# Fitting a minibinder to a TetR-type protein

How can a small protein cover exposed hydrophobic side chains while accommodating the charges around them? That is the problem posed by this site on an HTH tetR-type domain-containing protein, whose helices mix leucines and aromatic rings with aspartates, glutamates and arginines.

Target sequence: MTGERGERGAYHHGALPEALVAAALEVLDEQGQEKVSVREVARRAGVSAGAPFRHFADRRALLTALADRVLADYACWQEAQVAASDAAGRSGMRALGLGCVRYALRHPRRFELLRSRAFTAVRDPELRDQLEFFDRALTGQVAADQAAGKLRPGDPEVVGLAGQALVYGLAQMIVDGYLPAEKAEELAVRVLDTFGEGVANRPGR

Starting minibinder: MKKISKSSLKKVKAFLEAILNGSKKLKGKSDEERAKLSEKIDSKIYKLQKGLNEEEKDIAIIFLLFMNF

Predicted complex (target, then binder):
Amino acid sequence: MTGERGERGAYHHGALPEALVAAALEVLDEQGQEKVSVREVARRAGVSAGAPFRHFADRRALLTALADRVLADYACWQEAQVAASDAAGRSGMRALGLGCVRYALRHPRRFELLRSRAFTAVRDPELRDQLEFFDRALTGQVAADQAAGKLRPGDPEVVGLAGQALVYGLAQMIVDGYLPAEKAEELAVRVLDTFGEGVANRPGR
Amino acid sequence: MKKISKSSLKKVKAFLEAILNGSKKLKGKSDEERAKLSEKIDSKIYKLQKGLNEEEKDIAIIFLLFMNF
Repeated sequence: MTGERGERGAYHHGALPEALVAAALEVLDEQGQEKVSVREVARRAGVSAGAPFRHFADRRALLTALADRVLADYACWQEAQVAASDAAGRSGMRALGLGCVRYALRHPRRFELLRSRAFTAVRDPELRDQLEFFDRALTGQVAADQAAGKLRPGDPEVVGLAGQALVYGLAQMIVDGYLPAEKAEELAVRVLDTFGEGVANRPGR
Repeated sequence: MKKISKSSLKKVKAFLEAILNGSKKLKGKSDEERAKLSEKIDSKIYKLQKGLNEEEKDIAIIFLLFMNF
């Protein structure tokens, strides 16, 4: 028998800021980012309307803390996708792509929250320069796979960009409801595998 | 214009590597051992993420969303 106290009591057993972020996550999942407010989170957490302001000055502060929590959870999600893929002898890069798509299907409002923060960040010219450093590392991984014979020869920057565009496009199509809900994951997997076969060295063999 | 600091690069790299390489410790383990190690890996990921400043988190988000394959 599960203790009813355990589920909500666990949030109340933690520090109040953590309980408020957990309540914000519930509001996000159920009603969307637009419905996350300090007052609604207080109501859901069972505290007075004024209590959260001791920890979050405004809605922006609350959304930042929520986004931090969602990022940490997404990182754990992606690690689990990589772990399952590694057990099956498959590429970690493919696992990240499928993980992103599956996350958008399972947690569309969390995906939108992270995407919204990423969109704001890419408009910062100084941050964009820092991103180029990590982009070169990613391109280097594609090039390494080509040199190892896992991927056919080609322009590793273009291959990487094509994979990124495909993953992002599929994730957004899922969030937008463009794909049939009951087939969305299967279609996405088949699309990504079609791409992977197209860039693999000696396809299917 | 501004170059990423060695400290920021190291922290973001450590966070991303924990995600990509955490499963290597699970090989050859029983189901019970894997469950314990998975909780430890999750705890490490949470700790590494808390050590990132806002710009470092933005980099990590963009990598995990847009630089997947």

The binder has three helices and 69 residues. Higher residue numbers therefore belong to the target, and lower-numbered target residues are marked as such. Each mutant is built on and compared with the baseline, the best design so far. All structures and binding effects here are computed estimates that experiments would have to confirm.

## Ile59Ser/Leu65Tyr/Phe69Trp

Q: In the binder's third helix, Ile59 touches target Leu127, Gln130, Leu131 and Phe134, while Leu65 meets Tyr74, Phe111, Leu114 and Arg115. Terminal Phe69 reaches Met93, Val159, Gly163 and Phe195. What do serine, tyrosine and tryptophan do here?

A: Predicted affinity decreases. Ser59 trades hydrophobic packing for a hydrogen bond to Gln130, Tyr65 shifts toward Tyr168, and Trp69 keeps only Met93 and Gly163. Uncovering the nonpolar patch beneath position 59 is one plausible cost.

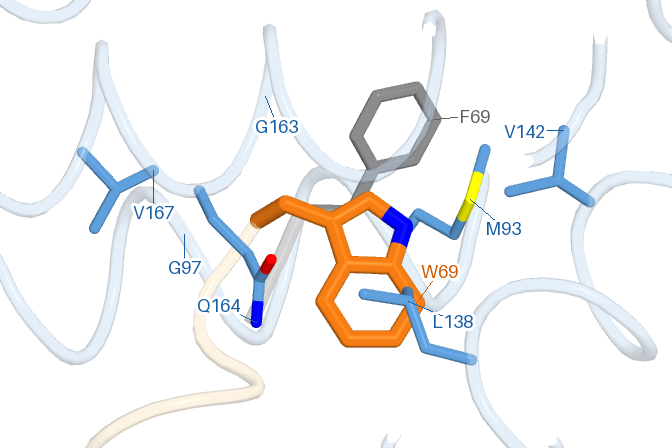
Phe69Trp, with the old side chain gray, the new one orange, and target residues including Met93 and Gly163 blue. Here and below, any dashes link polar atoms that lie close in one sampled model; the text follows the consensus of the predictions, so the two can differ.

## Ile19Val/Glu54Gln/Ile62Val

Q: First-helix Ile19 rests against Ala75, Gln78 and Glu79, and third-helix Ile62 against Ala118, Val122 and Leu131. Glu54 pairs with Arg117 but sits near target Asp68. What follows from trimming both isoleucines and removing that charge?

A: A predicted gain, and this mutant becomes the baseline. Both valines keep their partners, while Gln54 only grazes the target. Relief of repulsion from target Asp68 may outweigh the lost salt bridge, though no substitution is tested alone.

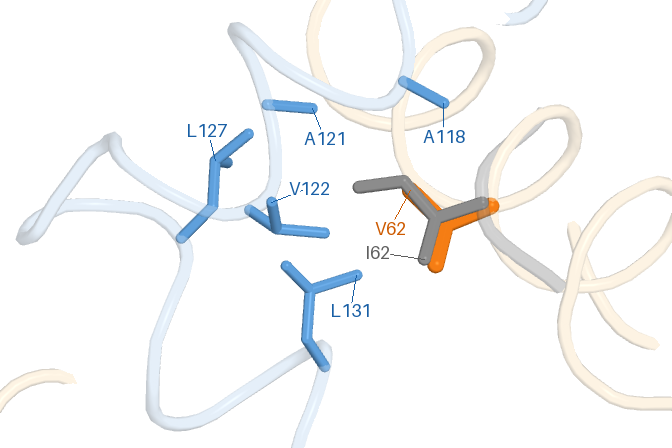
Ile62Val beside target Ala118, Val122 and Leu131.

## Tyr46Ala/Leu64Tyr/Phe69Ala

Q: Second-helix Tyr46 covers Ala72 and Cys76 and hydrogen-bonds to Asp73. Leu64 lies against Tyr74 and Ala75, and Phe69 against Met93 and Gly163. What if two rings go and another appears at 64?

A: The predicted loss is large. No reliable bound arrangement emerges, so the new contacts are unknown. Lost packing at 46 and crowding at 64 are both possibilities.

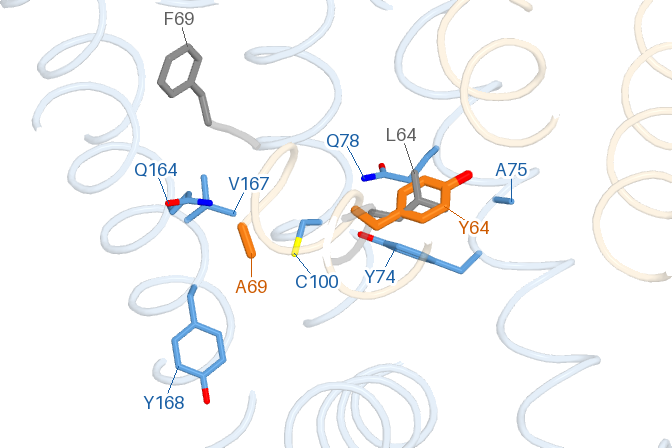
Phe69Ala and Leu64Tyr laid onto the baseline's pose, with target Tyr74, Ala75 and Gln164.

## Lys2Arg/Asp58Tyr/Phe69Leu

Q: Lys2, in the opening loop, forms a salt bridge with Glu126, as third-helix Asp58 does with Arg117. Phe69 touches Met93 and Gly163. How do arginine, tyrosine and leucine compare?

A: Predicted affinity stays about level, and the baseline stands. Arg2 preserves its salt bridge, and Leu69 meets Met93 and Gly160. Tyr58 hydrogen-bonds to Arg117 and spreads over Thr120, Ala121 and Leu127, perhaps compensating for the lost charge pair.

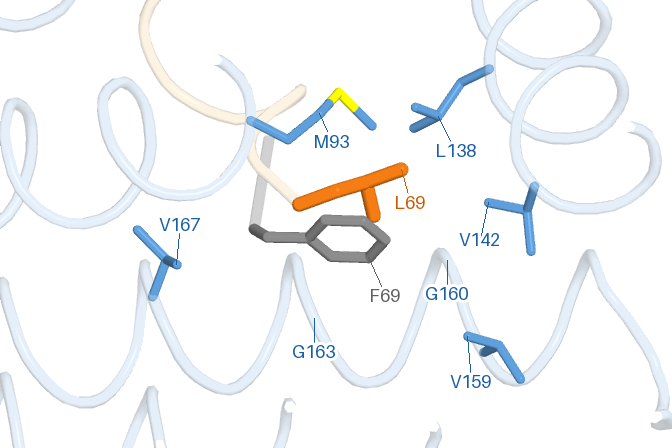
Phe69Leu among target Met93, Gly160 and Gly163.

## Ile4Leu/Ile61Leu/Phe69Met

Q: Loop residue Ile4 contacts Gln130 and Phe134, and third-helix Ile61 nestles among Leu71, Leu114, Arg117 and Ala118. What happens when both become leucine and Phe69, beside Met93, becomes methionine?

A: Little changes in predicted affinity. Each leucine keeps the same partners, as suits an isomer of similar bulk. Met69 moves to Gln164, suggesting that the tail can settle in different places.

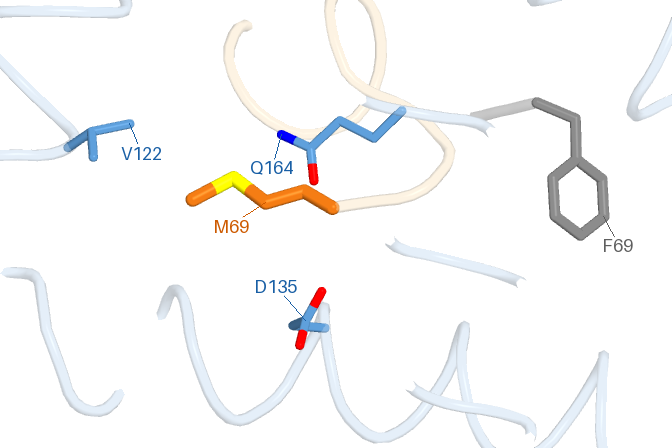
Phe69Met with target Val122, Asp135 and Gln164, the old binder laid onto the new pose.

## Ile4Leu/Tyr46Val/Glu55Leu

Q: Ile4 touches Gln130 and Phe134, Tyr46 bonds to Asp73, and third-helix Glu55 leans on Leu127 near acidic Glu126. How does the binder fare with aliphatic replacements?

A: It suffers a predicted loss. Leu55 keeps Leu127, but Leu4 leaves Phe134 and Val46 merely brushes Cys76. Since the previous mutant tolerates Ile4Leu, suspicion falls more on losing tyrosine's reach and hydrogen bond.

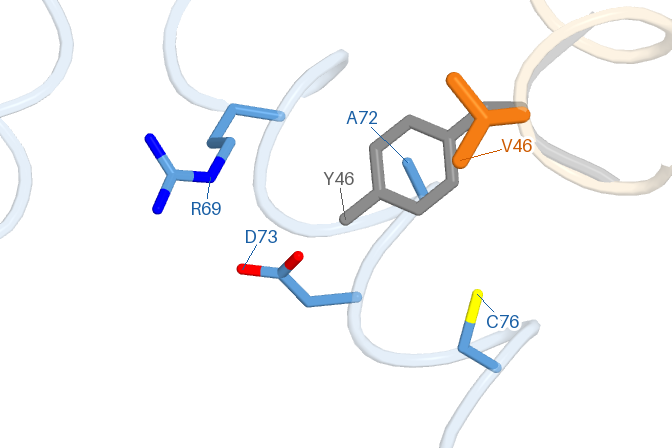
Tyr46Val facing target Ala72, Asp73 and Cys76.

## Gln54Phe/Ile59Val/Phe63Leu

Q: Along the third helix, Gln54 and Phe63 hardly engage the target, whereas Ile59 contacts Gln130, Leu131 and Phe134. What comes of enlarging 54 while shrinking 59 and 63?

A: Predicted affinity decreases. Phe54 settles against target Thr64 and Arg117, and Leu63 against Phe134, but Val59 loses Gln130 and binder Leu16 loses Phe134. The added contacts may not repay looser packing around 59.

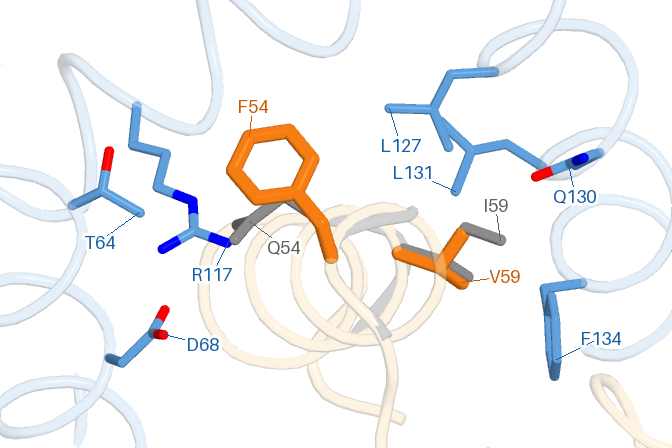
Ile59Val and Gln54Phe with target Thr64, Arg117, Gln130 and Phe134.

## Tyr46Arg/Asn68Ser/Phe69Met

Q: Tyr46 hydrogen-bonds to Asp73, while in the tail Asn68 touches Leu96 and Phe69 touches Met93. What do arginine, serine and methionine bring?

A: No appreciable predicted gain or loss. Arg46 forms a salt bridge with Asp73 and retains Cys76, although it approaches positively charged target Arg69. Ser68 adds a backbone hydrogen bond to Gly97, and Met69 meets Gln164 and Val167. A long polar side chain seems able to stand in for tyrosine.

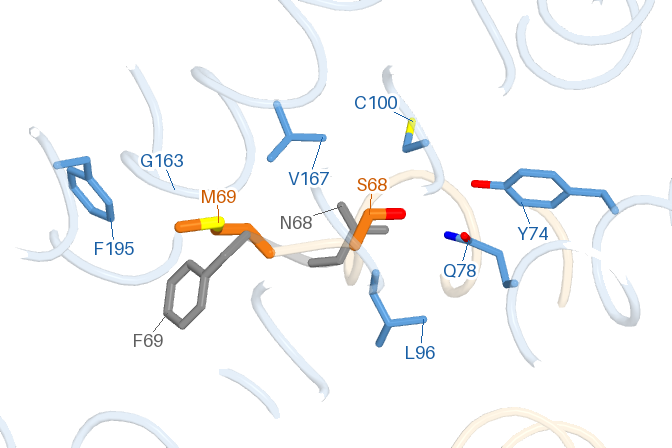
Phe69Met and Asn68Ser with target Leu96, Gly163 and Val167.

## Gln49Pro/Ile61Val/Val62Ile

Q: Second-helix Gln49 hydrogen-bonds to the backbone of target Asp68. Ile61 and Val62 share Ala118, with Ile61 also reaching Arg117. What if 49 becomes proline and the other two exchange side chains?

A: Predicted affinity decreases sharply. Pro49 keeps Leu71 and Ala72 but loses the hydrogen bond, and binder Tyr46 loses its bond to Asp73. Val61 gives up Arg117, while Ile62 keeps its partners. Proline lacks a backbone NH and may distort the helix.

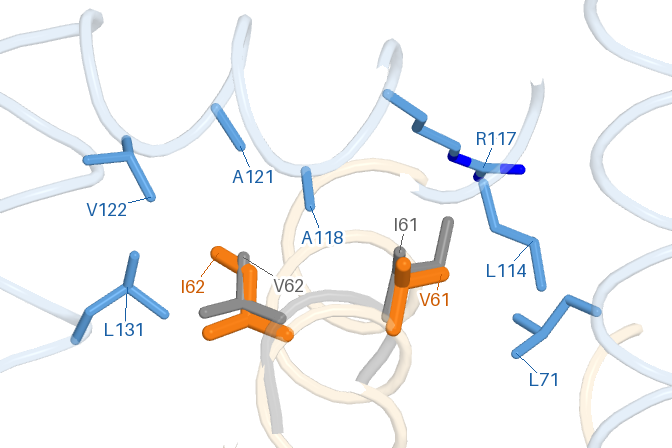
Val62Ile and Ile61Val against target Leu71, Arg117, Ala118 and Leu131.

## Leu9Asn/Lys13Trp/Phe69Ile

Q: In the first helix, Leu9 contacts Phe133 and Phe134, and Lys13 skims Phe134. What results from making 9 polar and 13 aromatic, with isoleucine replacing Phe69 beside Met93?

A: Predicted affinity is essentially unchanged. Asn9 stays against both rings and hydrogen-bonds to Gln130, Trp13 leans on Phe134, and Ile69 meets Met93, Val142 and Gly160. Lost contacts at binder Phe66 and Met67 may offset these additions.

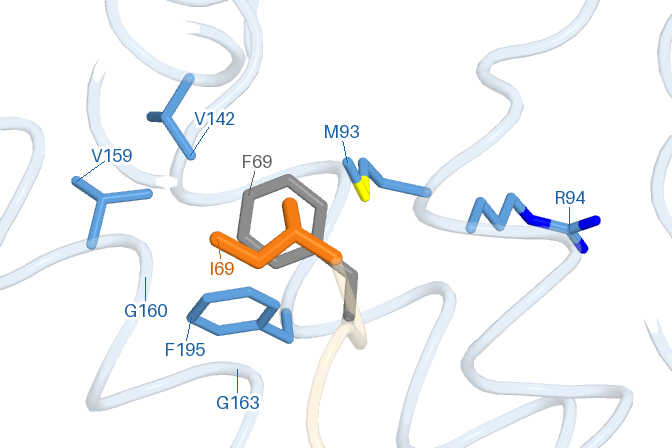
Phe69Ile near target Met93, Val142 and Gly160.

## Ile61Leu/Leu64Glu/Phe69Tyr

Q: Ile61 sits by Leu71 and Leu114, Leu64 covers Tyr74 and Ala75, and Phe69 touches Met93. How does the site receive an isomer, an acid and an added hydroxyl?

A: With a large predicted loss, and no dependable model of the complex. Ile61Leu is tolerated elsewhere, so burying a carboxylate at 64 is a reasonable suspect, though Tyr69 could contribute.

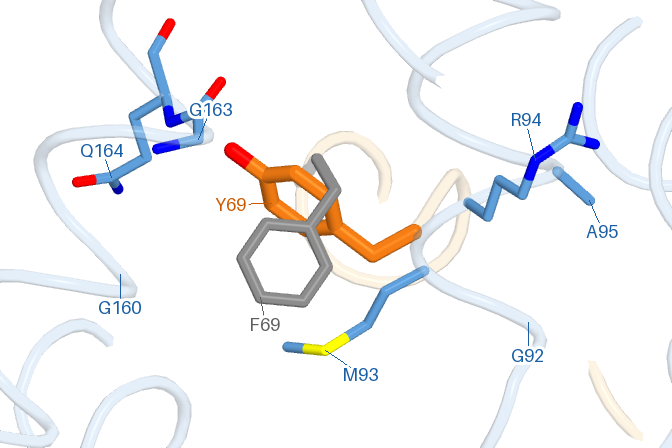
Phe69Tyr laid onto the baseline's pose, near target Met93, Gly160 and Gly163.

## Ile61Leu/Val62Ile/Phe66Arg

Q: Ile61 and Val62 both touch Ala118. Phe66, ending the third helix, contacts Ala118 and Tyr168 and bonds through its backbone to Gln164. What does a positive charge there do alongside two conservative substitutions?

A: Predicted affinity holds roughly steady. Leu61 and Ile62 retain their partners, while Arg66 scarcely reaches Gln164. The ring at 66 appears dispensable in this combination.

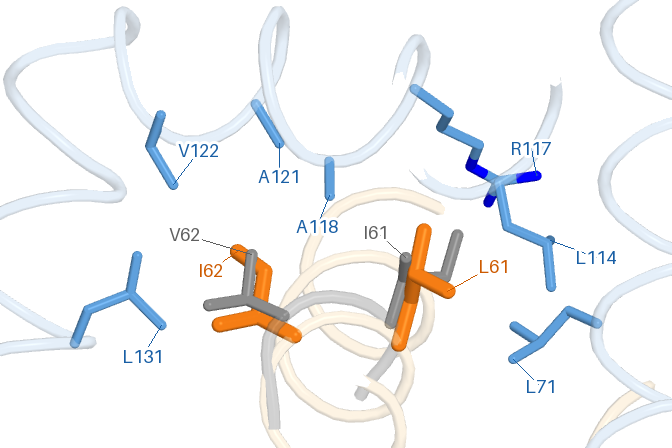
Ile61Leu and Val62Ile beside target Leu71, Leu114, Ala118 and Val122.

## Lys13Arg/Lys24Gly/Leu26Tyr

Q: These first-helix positions are peripheral: Lys13 grazes Phe134, Leu26 grazes Ala83, and Lys24 has no lasting partner. What happens with arginine at 13, glycine at 24 and tyrosine at 26?

A: The result is a predicted loss. Arg13 reaches Phe133, Tyr26 hydrogen-bonds to Glu79, and the backbone around Gly24 bonds to Asp86. These contacts do not explain the decrease, although glycine may destabilize the helix.

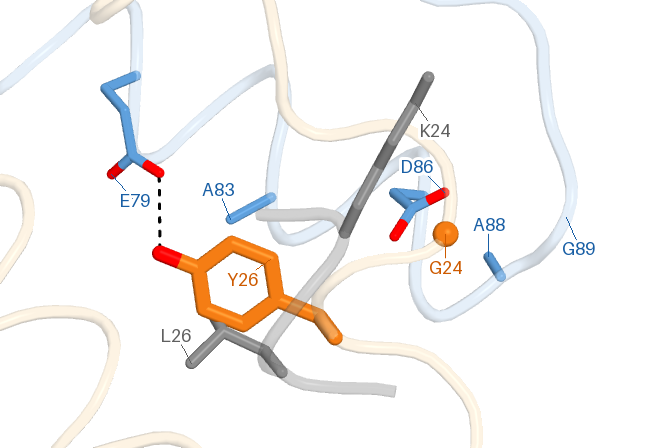
Leu26Tyr and Lys24Gly near target Glu79, Ala83 and Asp86.

## Gly22Arg/Ile59Lys/Phe66Tyr

Q: First-helix Gly22 lies just within reach of Glu79, Ile59 covers Leu131 and Phe134, and Phe66 meets Ala118 and Tyr168. What do two positive charges and a hydroxyl change?

A: Predicted affinity decreases steeply, and the binder cannot be placed with confidence. Lysine on the hydrophobic patch beneath 59 is a likely problem, consistent with the serine and valine mutants, but its effect is not isolated.

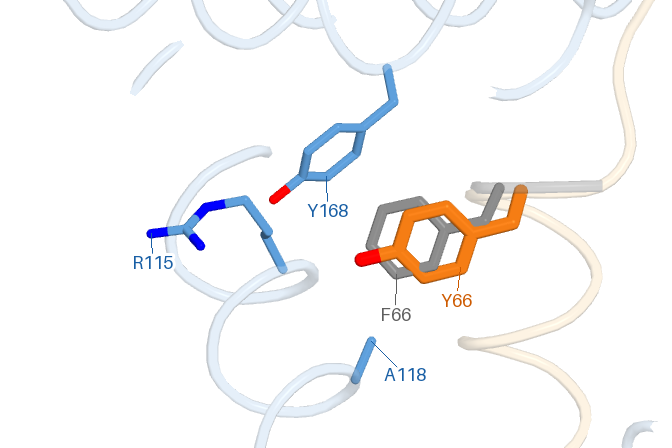
Phe66Tyr with target Arg115, Ala118 and Tyr168.

## Leu20Ala/Ile61Leu/Phe69Met

Q: First-helix Leu20 touches Leu96, Ile61 lies by Leu114, and Phe69 by Met93. What if 20 shrinks to alanine while the others become leucine and methionine?

A: The prediction is about even. Ala20 leaves Leu96, Leu61 keeps its neighbors, and Met69 contacts Met93 and Leu138. Either the Leu96 contact matters little, or new packing by binder Phe63 compensates.

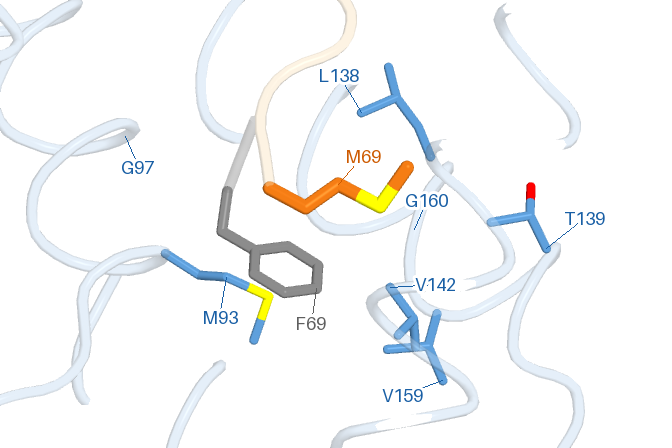
Phe69Met among target Met93, Leu138 and Val142.

## Ile61Leu/Phe63Val/Phe66Arg

Q: Ile61 contacts Leu71 and Leu114, Phe63 only skims Phe134, and Phe66 rests on Ala118 and Tyr168. How do leucine and arginine fare with valine at 63?

A: Predicted affinity increases, making this the new baseline. Leu61 keeps its partners, Val63 sits against Phe134, and Arg66 forms a salt bridge with Asp135. The earlier Arg66 mutant, carrying Ile62 and Phe63, lacks that bridge. Smaller side chains at 62 and 63 may let the helix settle so that arginine reaches the acid.

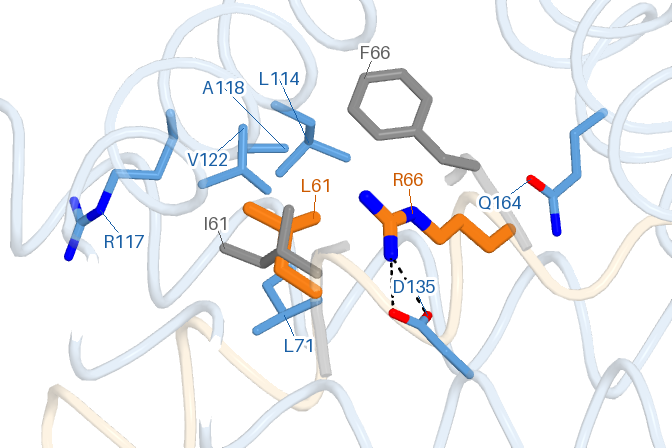
Ile61Leu and Phe66Arg with target Leu71, Leu114, Asp135 and Gln164.

## Leu9Lys/Val19Ile/Val63Ala

Q: Leu9 and Val63 both touch Phe134, and Val19 meets Ala75, Gln78 and Glu79. What follows from charging 9, restoring isoleucine at 19 and shortening 63?

A: Predicted affinity barely moves, so the baseline is kept. Lys9 retains only Phe133, Ile19 has valine's partners, and Ala63 makes slight contact. Other binder residues may cover Phe134 well enough.

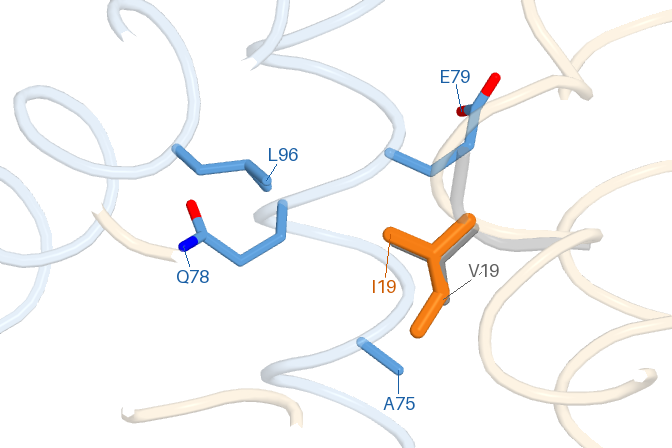
Val19Ile beside target Ala75, Gln78 and Glu79.

## Ile4Gln/Leu16Asp/Leu65Ala

Q: Ile4 and first-helix Leu16 both contact Phe134, while Leu65 now rests on Tyr74. What is the effect of an amide, an acid and a methyl group in their places?

A: A predicted loss. Gln4 and Ala65 have no stable partners, and Asp16 hardly meets Phe134. Stripping nonpolar cover from both target rings probably contributes, though the shares cannot be separated.

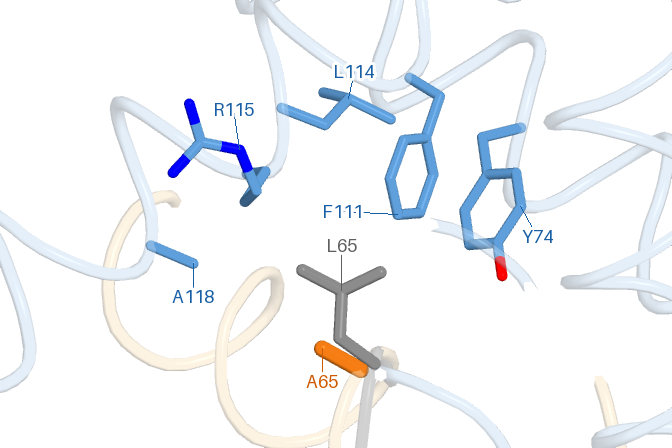
Leu65Ala with target Tyr74, Phe111 and Leu114.

## What this target wants

The best design by predicted affinity carries Ile19Val/Glu54Gln/Ile62Val together with Ile61Leu/Phe63Val/Phe66Arg.

Final sequence: MKKISKSSLKKVKAFLEAVLNGSKKLKGKSDEERAKLSEKIDSKIYKLQKGLNQEEKDIALVVLLRMNF

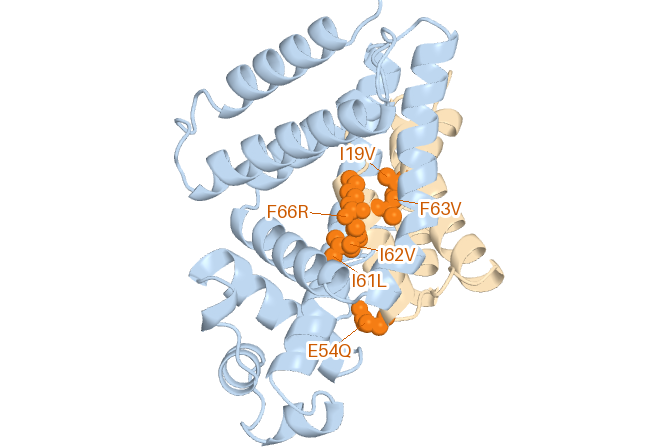
The final complex, with the target pale blue, the binder pale orange, and side chains that differ from the start as orange spheres.

The predictions favor an aliphatic face on the binder's third helix: Ile59 against target Leu127, Leu131 and Phe134, leucine or isoleucine at 61, compact residues at 62 and 63, and Leu64 and Leu65 against Tyr74. Around that face, they favor neutral Gln54 near target Asp68, Arg66 within reach of Asp135, Gln49 bonding to the target backbone, and a long hydrogen-bond donor at 46 facing Asp73. Position 69 accepts several nonpolar side chains.

Because the substitutions come in groups, these preferences remain inferences. The predictions disfavor shortening or charging 59, placing tyrosine or glutamate at 64, shrinking 46, putting proline or glycine at the helical positions tried, and removing several hydrophobic contacts at once.